A binder for this site had to suit several kinds of chemistry at once. The surface combined acidic strands and loops, a helix bearing histidines and methionine, and exposed hydrophobic side chains. Covering nonpolar groups is generally favorable, but a polar group stripped of water needs a new partner.

The target was a DUF177 domain-containing protein from unclassified Eubacteriales, possibly just one domain of it: MIINISDLMKRSNVDSINIDFEDKIDIIEICGKIIKILEPIKVTGIITTDGEIANFIGEATLKFQTECDRCINDYVSTFIMKMEEKFTNDSYSDDETEYYQMNDNKIDFTPVINHNLHMSMPMKFLCSEDCKGIINRGEIDTNEFSPFAKLNKMFKNQGGR

The starting design was a helical minibinder of 88 residues: PSLEEIAREYFREFILYILKQPDDESILNGLFELLKEIGLNEYFYDMVVDVISNIIDELEDPELKKKAKKIRIWFKKMYKNAVEQANQ

The two are predicted to dock like this:
Amino acid sequence: MIINISDLMKRSNVDSINIDFEDKIDIIEICGKIIKILEPIKVTGIITTDGEIANFIGEATLKFQTECDRCINDYVSTFIMKMEEKFTNDSYSDDETEYYQMNDNKIDFTPVINHNLHMSMPMKFLCSEDCKGIINRGEIDTNEFSPFAKLNKMFKNQGGR
Amino acid sequence: PSLEEIAREYFREFILYILKQPDDESILNGLFELLKEIGLNEYFYDMVVDVISNIIDELEDPELKKKAKKIRIWFKKMYKNAVEQANQ
């Protein structure tokens, strides 16, 4: 979805732009796990500016289907993801902040949404908080054979497994 | 070598692999996998951030250096999101 913010950037009587759109992202893959997005992603929020940098604050709501990590059944869930992102027309760098490039005050939100989906997804996909799984799930777990699993056991100081 | 040196070398090789990925999704998937391996362990988190920072300092190619800085930003954001989710 491309959003034109020229009125915000160029006009002194425009303090903010309300964002309310849908973006079609059908599937994401995270570490081999397929996550099917069942409906267009609803994005809401506000864009403000200091004159050079546009700042988006909002959220994205999606309905997804994936396989439960414990019971392997397909399930559907709703996910709400908070987003805060910065945009510039110019070349601008900062060691601690990523700025997305605008093209003549136009923002393409699709790559921004896709990046945030990858950064905000839970580490475990469970059909319910109290999912018991299927019998003998521990017998299928091959994490014991990972070179990092060996190192992690050596460094048991604050948590992890 | 010490256990810390072993872990740092593992993380270094992992970050170098991520740096070679051709697109943003592959980079983010690599970072997500690394996050899953360390979990919410702050000691390993600090070590990974330090390893990325050292790689940034060693790189001479401005484009690769910029890519590594983006990777550091994304890893920190991904870890912060995971910590916030765990505290809810």
């Amino acid at each position: 979805m491309i959003i034109n913010i020229s009125d915000l950037m160029k006009r002194s009587n425009v303090d903010s732009i309300n964002i309310d759109f849908e973006d079609k992202i059908d599937i994401i893959e995270i570490c081999g796990k397929i996550i099917k997005i069942l409906e267009p992603i609803k994005v809401t929020g506000i864009i403000t500016t200091d004159g050079e940098i546009a700042n988006f604050i909002g959220e994205a709501t999606l309905k997804f289907q994936t396989e439960c990590d414990r019971c392997i059944n397909d399930y559907v869930s709703t996910f709400i993801m908070k987003m805060e992102e910065k945009f510039t027309n110019d070349s601008y760098s900062d060691d601690e902040t990523e700025y997305y490039q605008m093209n003549d005050n136009k923002i393409d939100f699709t790559p921004v949404i896709n990046h945030n989906l990858h950064m905000s997804m839970p580490m475990k996909f469970l059909c319910s908080e109290d999912c018991k799984g299927i019998i003998n799930r521990g017998e299928i777990d091959t994490n014991e054979f990972s070179p990092f699993a060996k190192l992690n056991k050596m460094f048991k100081n604050q948590g992890g497994r | 070598p010490s256990l810390e040196e072993i872990a740092r070398e593992y993380f270094r090789e992992f970050i170098l692999y991520i740096l070679k990925q051709p697109d943003d999704e592959s980079i983010l998937n690599g970072l997500f996998e690394l996050l899953k391996e360390i979990g919410l362990n702050e000691y390993f988190y600090d070590m990974v951030v330090d390893v990325i920072s050292n790689i940034i300092d060693e790189l001479e190619d401005p484009e690769l250096k910029k890519k590594a800085k983006k990777i550091r930003i994304w890893f920190k954001k991904m870890y912060k999101n995971a910590v916030e989710q765990a505290n809810q």

All structures and binding outcomes here came from computation, and none was measured. Every mutation was in the binder, and each mutant was built on and compared with the working design, the best one so far.

## Mutant 1: positions 40 and 77

Leucine 40 to methionine was paired with lysine 77 to glutamine. Leu40, in a loop, had rested against target Met123, while Lys77, in helix 4, had formed a salt bridge with target Glu85 and touched Met119. The mutant was predicted to bind more weakly and was dropped. Met40 found no lasting partner, and Gln77 only grazed Met119. Losing the charge pair probably hurt, though either mutation could have contributed.

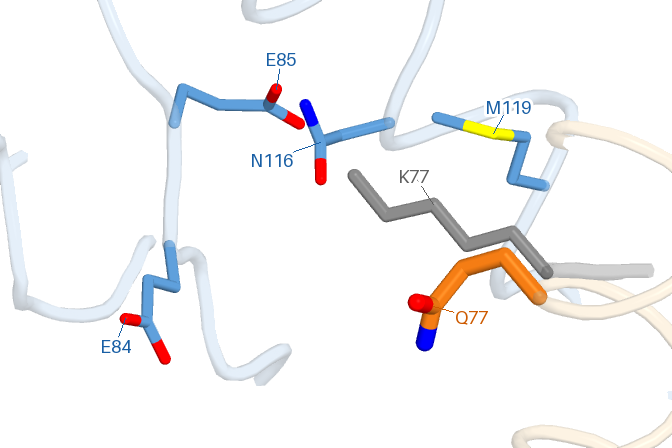
Lysine 77 to glutamine near target Glu84, Glu85, Asn116 and Met119, with the old side chain gray, the new one orange and target residues blue. Dashes in these pictures mark polar contacts in a single prediction; the text goes by what most predictions agree on, which may be fewer bonds.

## Mutant 2: positions 25 and 74

Next came glutamate 25 to valine, in helix 2, with tryptophan 74 to arginine, in helix 4. Glu25 had lain against target His118. Trp74 had hydrogen-bonded to target Glu98 and covered His115 and Met119. The calculation strongly disfavored the pair and gave no reliable binding geometry. Arginine plausibly could not replace the broad indole ring, but its effect was not separated from the valine's.

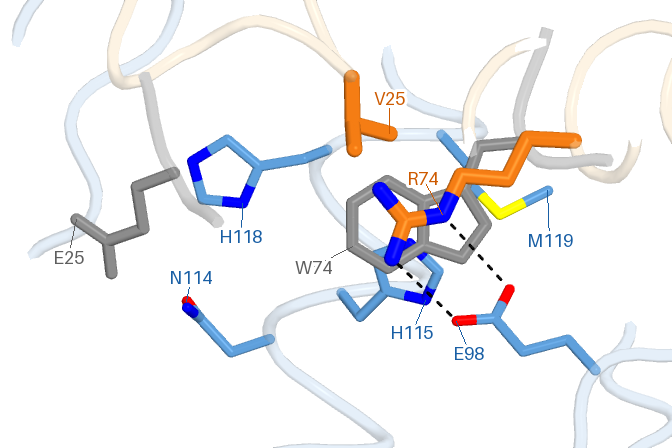
Tryptophan 74 to arginine and glutamate 25 to valine, with target Glu98, His115, His118 and Met119.

## Mutant 3: positions 42 and 81

This mutant combined glutamate 42 to serine and asparagine 81 to serine. Glu42, in helix 3, had no persistent target contact, whereas Asn81, in helix 4, had hydrogen-bonded to target Ser120 and the Met119 backbone. Predicted binding was far weaker, and the binder could not be placed with confidence. Position 81 was the likelier cause, since serine may be too short to make both bonds.

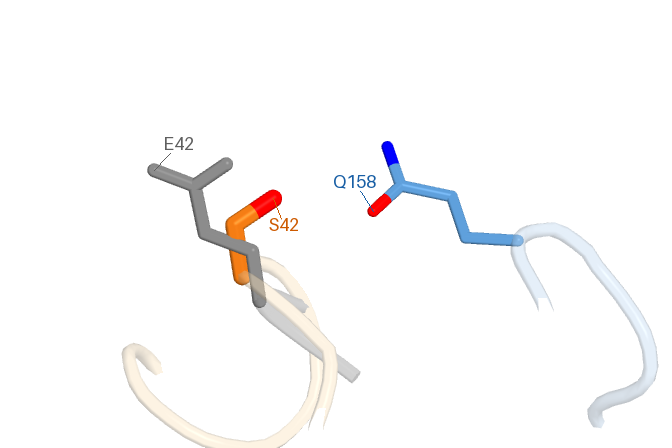
Glutamate 42 to serine near target Gln158, laid onto the earlier design's pose.

## Mutant 4: position 10

Tyrosine 10 to aspartate replaced a helix 1 ring that had leaned on target Phe148 and Leu151. Predicted binding hardly changed, and the starting design stayed. Asp10 only brushed target Phe148 and Asn152, while binder Glu13 gained contact with target Phe155. The ring apparently contributed little, or the new contact compensated.

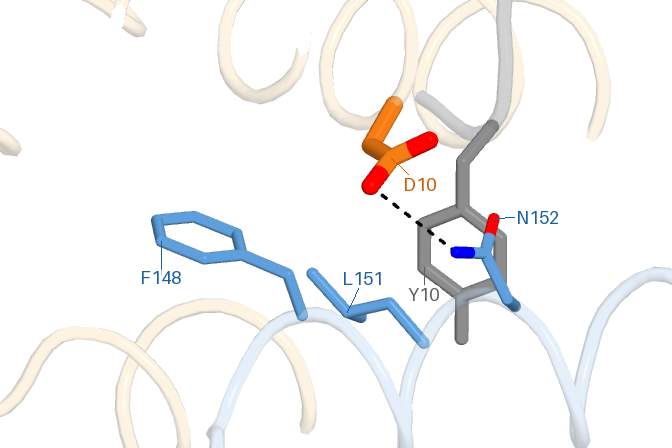
Tyrosine 10 to aspartate beside target Phe148, Leu151 and Asn152.

## Mutant 5: position 32

In helix 2, phenylalanine 32 to isoleucine altered a residue nestled against target Ile30, Cys31 and Pro122. It was predicted to diminish binding sharply, and no trustworthy complex emerged. Hydrophobicity alone was evidently insufficient, perhaps because the shorter, β-branched isoleucine lacked the necessary reach.

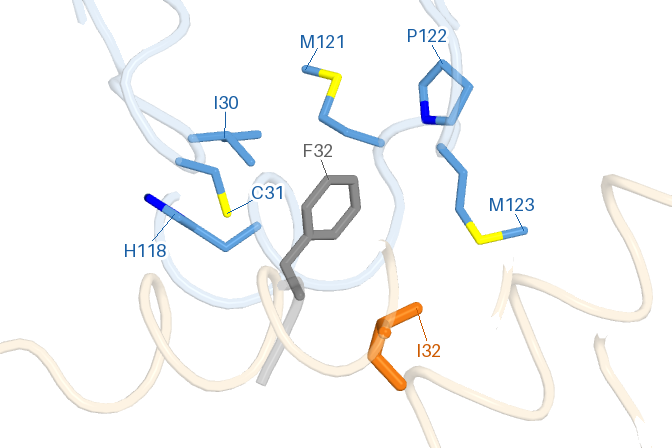
Phenylalanine 32 to isoleucine, laid onto the earlier design's pose, near target Ile30, Cys31, Pro122 and Met123.

## Mutant 6: position 70

Lysine 70 to aspartate reversed a charge in helix 4, where the lysine had lain along target Glu98. The calculation disfavored it. Asp70 kept no stable contact, probably because a short, negative side chain suited this acidic loop poorly.

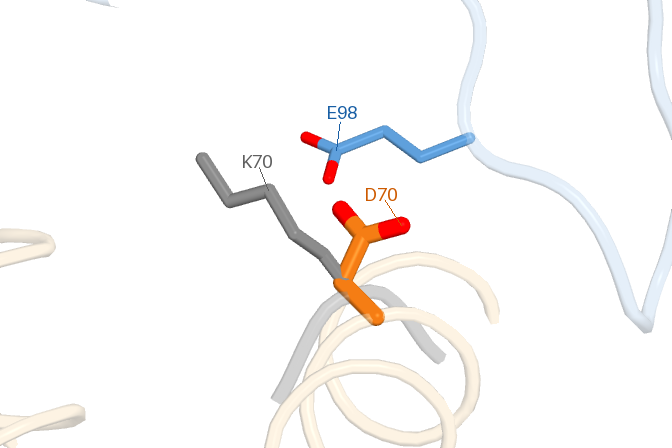
Lysine 70 to aspartate beside target Glu98.

## Mutant 7: position 29

Asparagine 29 to phenylalanine removed a helix 2 amide that had hydrogen-bonded to the backbone of target Glu29 and touched Ile30. This mutant was predicted to bind more weakly. The ring met target Cys31, and binder Phe44 gained target Leu151, but binder Lys36 lost target Met123. The added nonpolar contact seemingly did not repay the missing hydrogen bond.

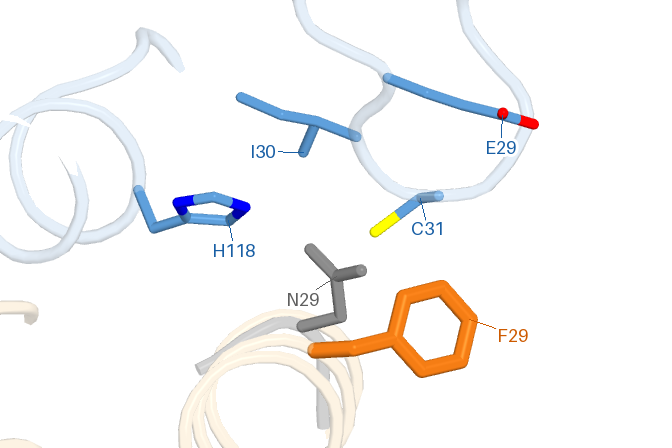
Asparagine 29 to phenylalanine near target Glu29, Ile30, Cys31 and His118.

## Mutant 8: positions 37 and 43

Glutamate 37 to glutamine, in helix 2, accompanied tyrosine 43 to phenylalanine, in helix 3. Glu37 had rested on target Phe148, and Tyr43 had just skimmed target Phe155. Together the mutations were predicted to boost binding, and both entered the working design. Gln37 retained Phe148 and Phe43 settled against Phe155, although binder Phe44 lost Phe148. Shedding a charge and a hydroxyl may have suited this aromatic patch, but neither mutation was tested alone.

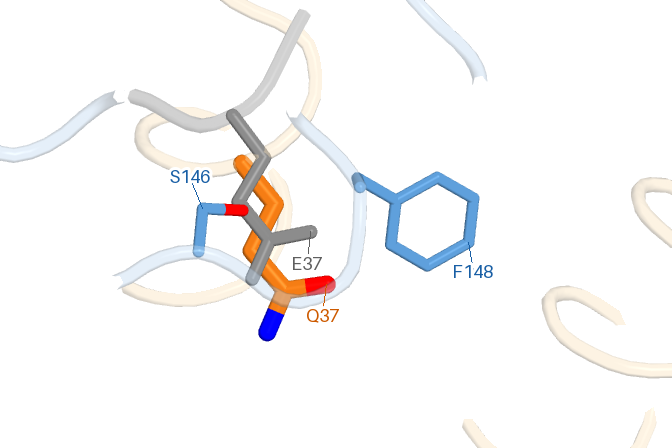
Glutamate 37 to glutamine beside target Ser146 and Phe148.

## Mutant 9: position 32

Phenylalanine 32 to arginine exchanged a ring that by now touched target Ile30, Cys31, Pro122 and Met123. The calculation favored it, and it was carried forward. Arg32 still lay against Ile30, Cys31 and Met123, and added hydrogen bonds to the target backbone at His118, Met121 and Pro122. Binder Asn29 gained target Cys31, while binder Leu40 lost Met123. Arginine probably supplied the reach that isoleucine lacked, with a guanidinium tip able to satisfy several backbone carbonyls.

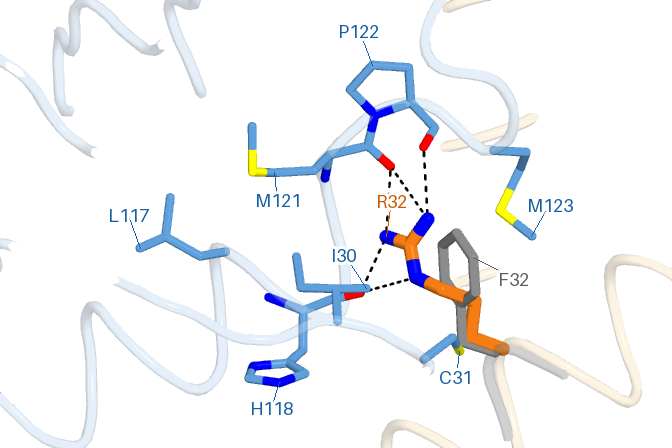
Phenylalanine 32 to arginine among target Ile30, Cys31, His118, Met121, Pro122 and Met123.

## Mutant 10: position 10

Tyrosine 10 to phenylalanine took the hydroxyl off a ring that contacted target Phe148. The calculation was essentially indifferent, so tyrosine remained. Phe10 kept the same contact, suggesting, as aspartate had, that this position was tolerant.

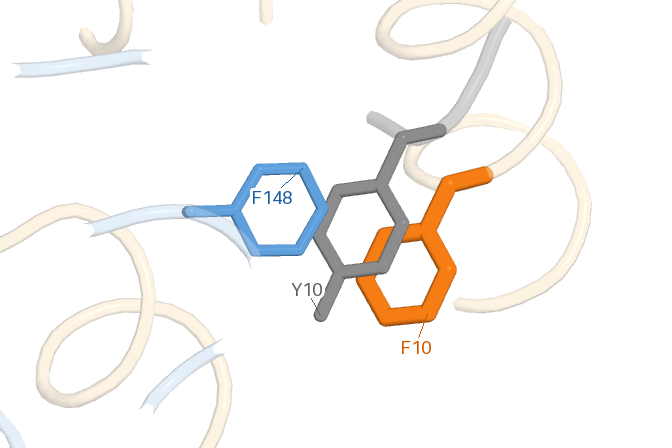
Tyrosine 10 to phenylalanine beside target Phe148.

## Mutant 11: positions 29 and 44

Asparagine 29 to phenylalanine returned, now with phenylalanine 44 to tyrosine in helix 3. Asn29 had touched target Cys31 and hydrogen-bonded to its backbone, and Phe44 had met target Phe155. The mutant was predicted to bind much more weakly. Phe29 touched Cys31 without the hydrogen bond, and Tyr44 had no regular target contact. The missing bond likely mattered again, while the tyrosine's share was uncertain.

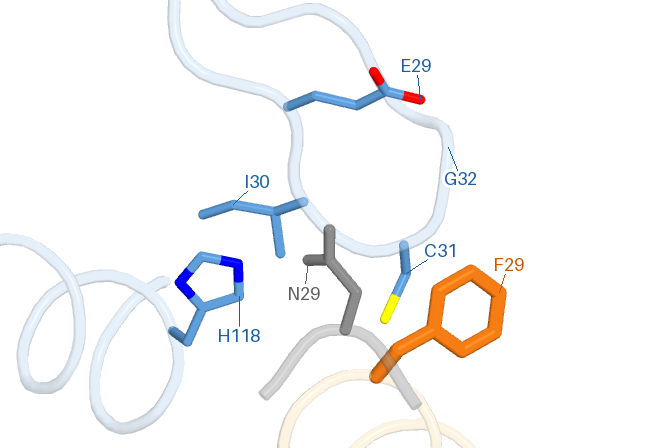
Asparagine 29 to phenylalanine near target Glu29, Ile30, Cys31 and Gly32.

## Mutant 12: positions 28 and 85

Here leucine 28 to methionine joined glutamine 85 to arginine. Leu28, in helix 2, had sat against target His115, His118 and Met119, and Gln85, in helix 4, had hydrogen-bonded to the backbone of target Ser120. The combination was predicted to diminish binding and was set aside. Yet all those contacts survived, and Arg85 added target Phe79 and Pro122. The contacts did not explain the result.

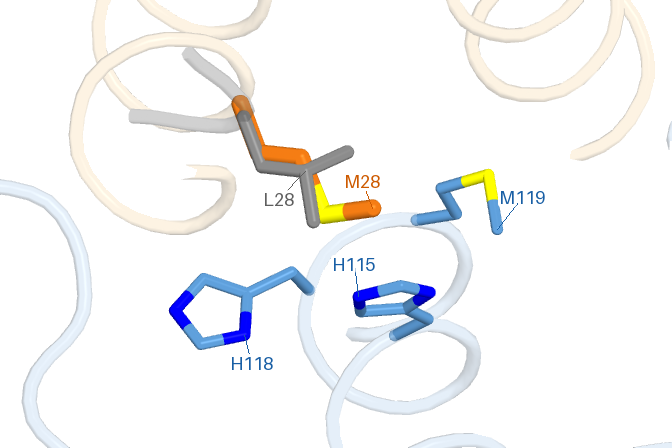
Leucine 28 to methionine against target His115, His118 and Met119.

## Mutant 13: positions 37 and 77

Glutamine 37 to asparagine was tried with lysine 77 to arginine. Gln37 had contacted target Phe148, and Lys77 had paired with target Glu85 and touched Met119. Predicted binding stayed about level, and neither mutation was kept. The old contacts persisted, Asn37 made a backbone hydrogen bond with target Ser146, and Arg77 hydrogen-bonded to target Asn116. However, binder Glu25 came close to target Glu29, and repulsion may have offset any gain.

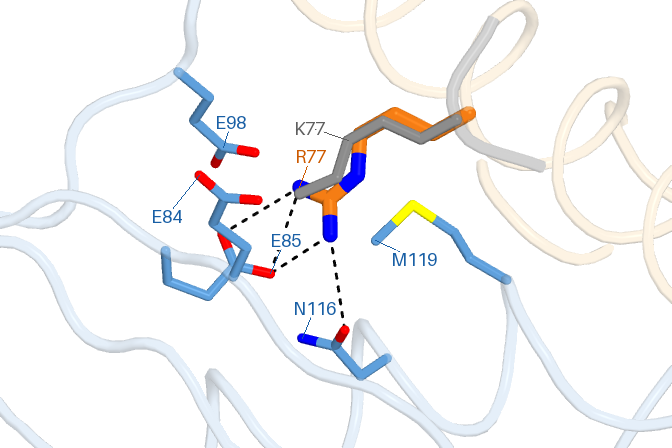
Lysine 77 to arginine near target Glu85, Asn116 and Met119.

## Mutant 14: positions 28 and 32

Leucine 28 to methionine was combined with arginine 32 to lysine. Leu28 had covered target His115, His118 and Met119, while Arg32 had spanned target Ile30, Cys31 and Met123 and bonded to the nearby backbone. The pair was disfavored by the calculation. Met28 preserved leucine's contacts, but Lys32 lost Ile30, Met123 and the Pro122 bond, and a few contacts shifted elsewhere. Lysine's smaller tip probably replaced guanidinium imperfectly, although methionine, now present in two disfavored mutants, was also suspect.

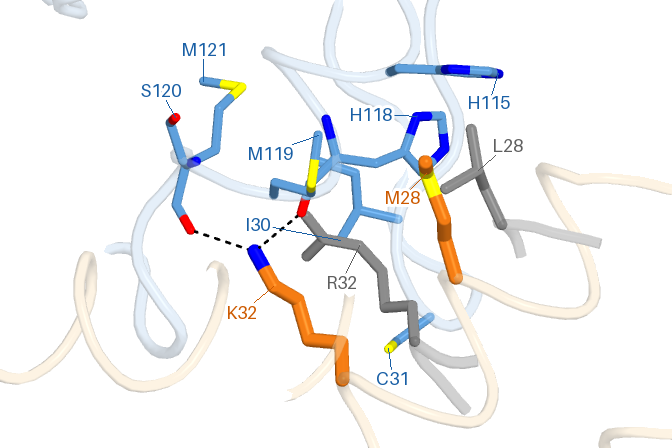
Arginine 32 to lysine and leucine 28 to methionine, with target Ile30, Cys31, His115, His118, Met119 and Met121.

## Mutant 15: positions 10 and 43

Tyrosine 10 to phenylalanine came with phenylalanine 43 to isoleucine. The original rings had touched target Phe148 and Phe155, respectively. The mutant was predicted to bind about as tightly, leaving the working design unchanged. Phe10 held its contact, Ile43 met target Gly160, and binder Phe44 regained Phe148. This region seemed to accept several arrangements.

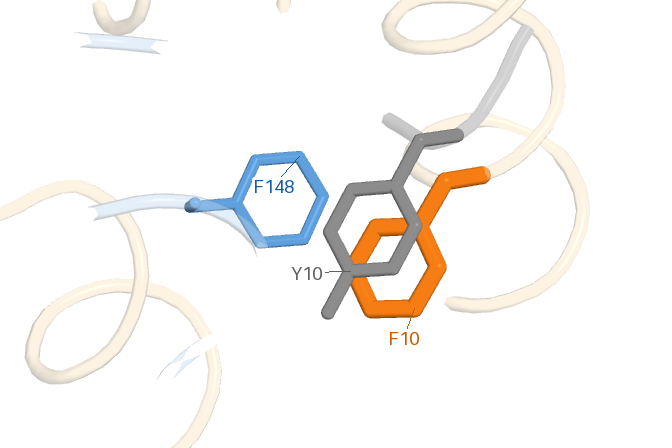
Tyrosine 10 to phenylalanine next to target Phe148.

## Mutant 16: positions 44 and 77

Phenylalanine 44 to arginine was paired with lysine 77 to arginine. Phe44 had rested on target Phe155, and Lys77 had engaged target Glu85 and Met119. This mutant was predicted to bind more tightly and became the working design. Arg44 only grazed target Phe148, Arg77 kept lysine's contacts and again bonded to target Asn116, and binder Asn29 regained target Ile30. The extra bond may have helped, but Arg77 had brought no net gain alongside Asn37, so the credit belonged to the pair.

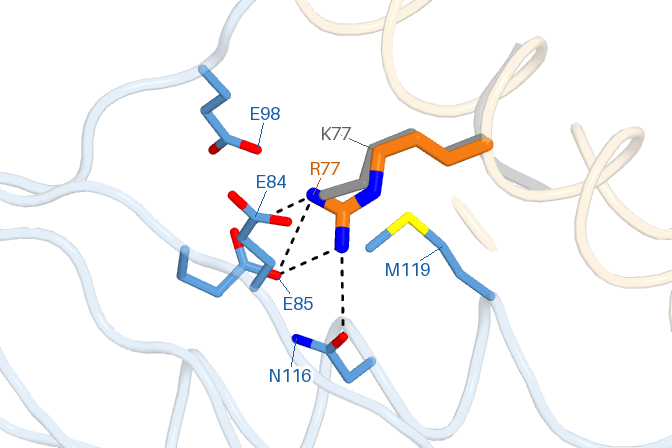
Lysine 77 to arginine with target Glu84, Glu85, Asn116 and Met119.

## Mutant 17: position 29

Asparagine 29 to leucine replaced an amide that touched target Ile30 and Cys31 and hydrogen-bonded to the Cys31 backbone. It was predicted to diminish binding and was not adopted. Leu29 contacted target Ile30 and His118 but, like phenylalanine, could offer no side-chain hydrogen bond, the likely cost in both cases.

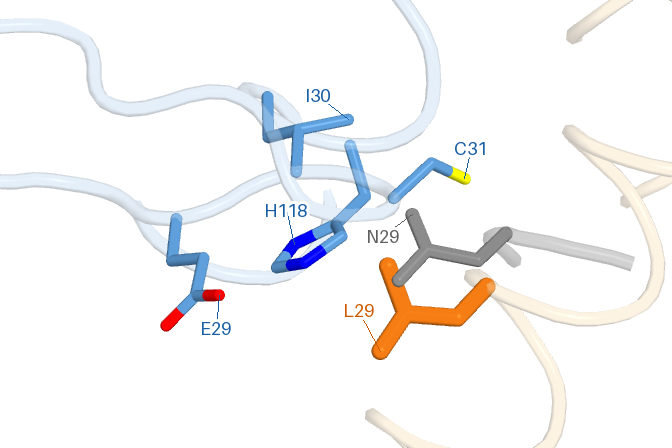
Asparagine 29 to leucine near target Ile30, Cys31 and His118.

## What the target wanted

The best design was mutant 16, predicted to bind far more tightly than the start, with a confidently modelled interface. It carried Arg32, Gln37, Phe43, Arg44 and Arg77: PSLEEIAREYFREFILYILKQPDDESILNGLRELLKQIGLNEFRYDMVVDVISNIIDELEDPELKKKAKKIRIWFKRMYKNAVEQANQ

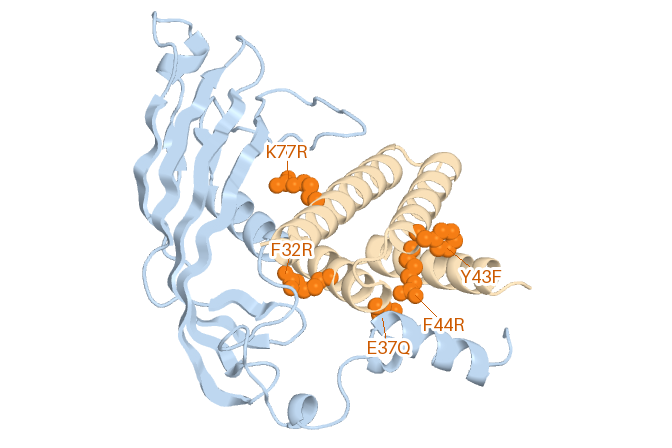
The final complex, with the target pale blue, the binder pale orange and side chains that differ from the start as orange spheres.

Binder helices 2 and 4 carried most of the interface. In helix 2, the predictions favored arginine at 32, combining a long stem with hydrogen bonds to the target backbone, and asparagine at 29. Leu28 stayed against the target histidines.

In helix 4, they favored keeping positive side chains at 70 and 77, facing target Glu98 and Glu85. Binder Trp74 and Asn81 also appeared worth preserving, for ring contact and hydrogen bonding, though each was changed only within a pair. Binder Lys69 and Lys76 formed untested salt bridges with target Asp95 and Glu96.

Binder positions 10, 37, 43 and 44 seemed more adaptable, and the last three had no steady target contact in the final model. The predictions argued against isoleucine at 32, hydrophobic replacements at 29 and aspartate at 70, and less certainly against methionine at 28. Overall, they favored nonpolar contact that also preserved partners for the target's backbone and acidic groups.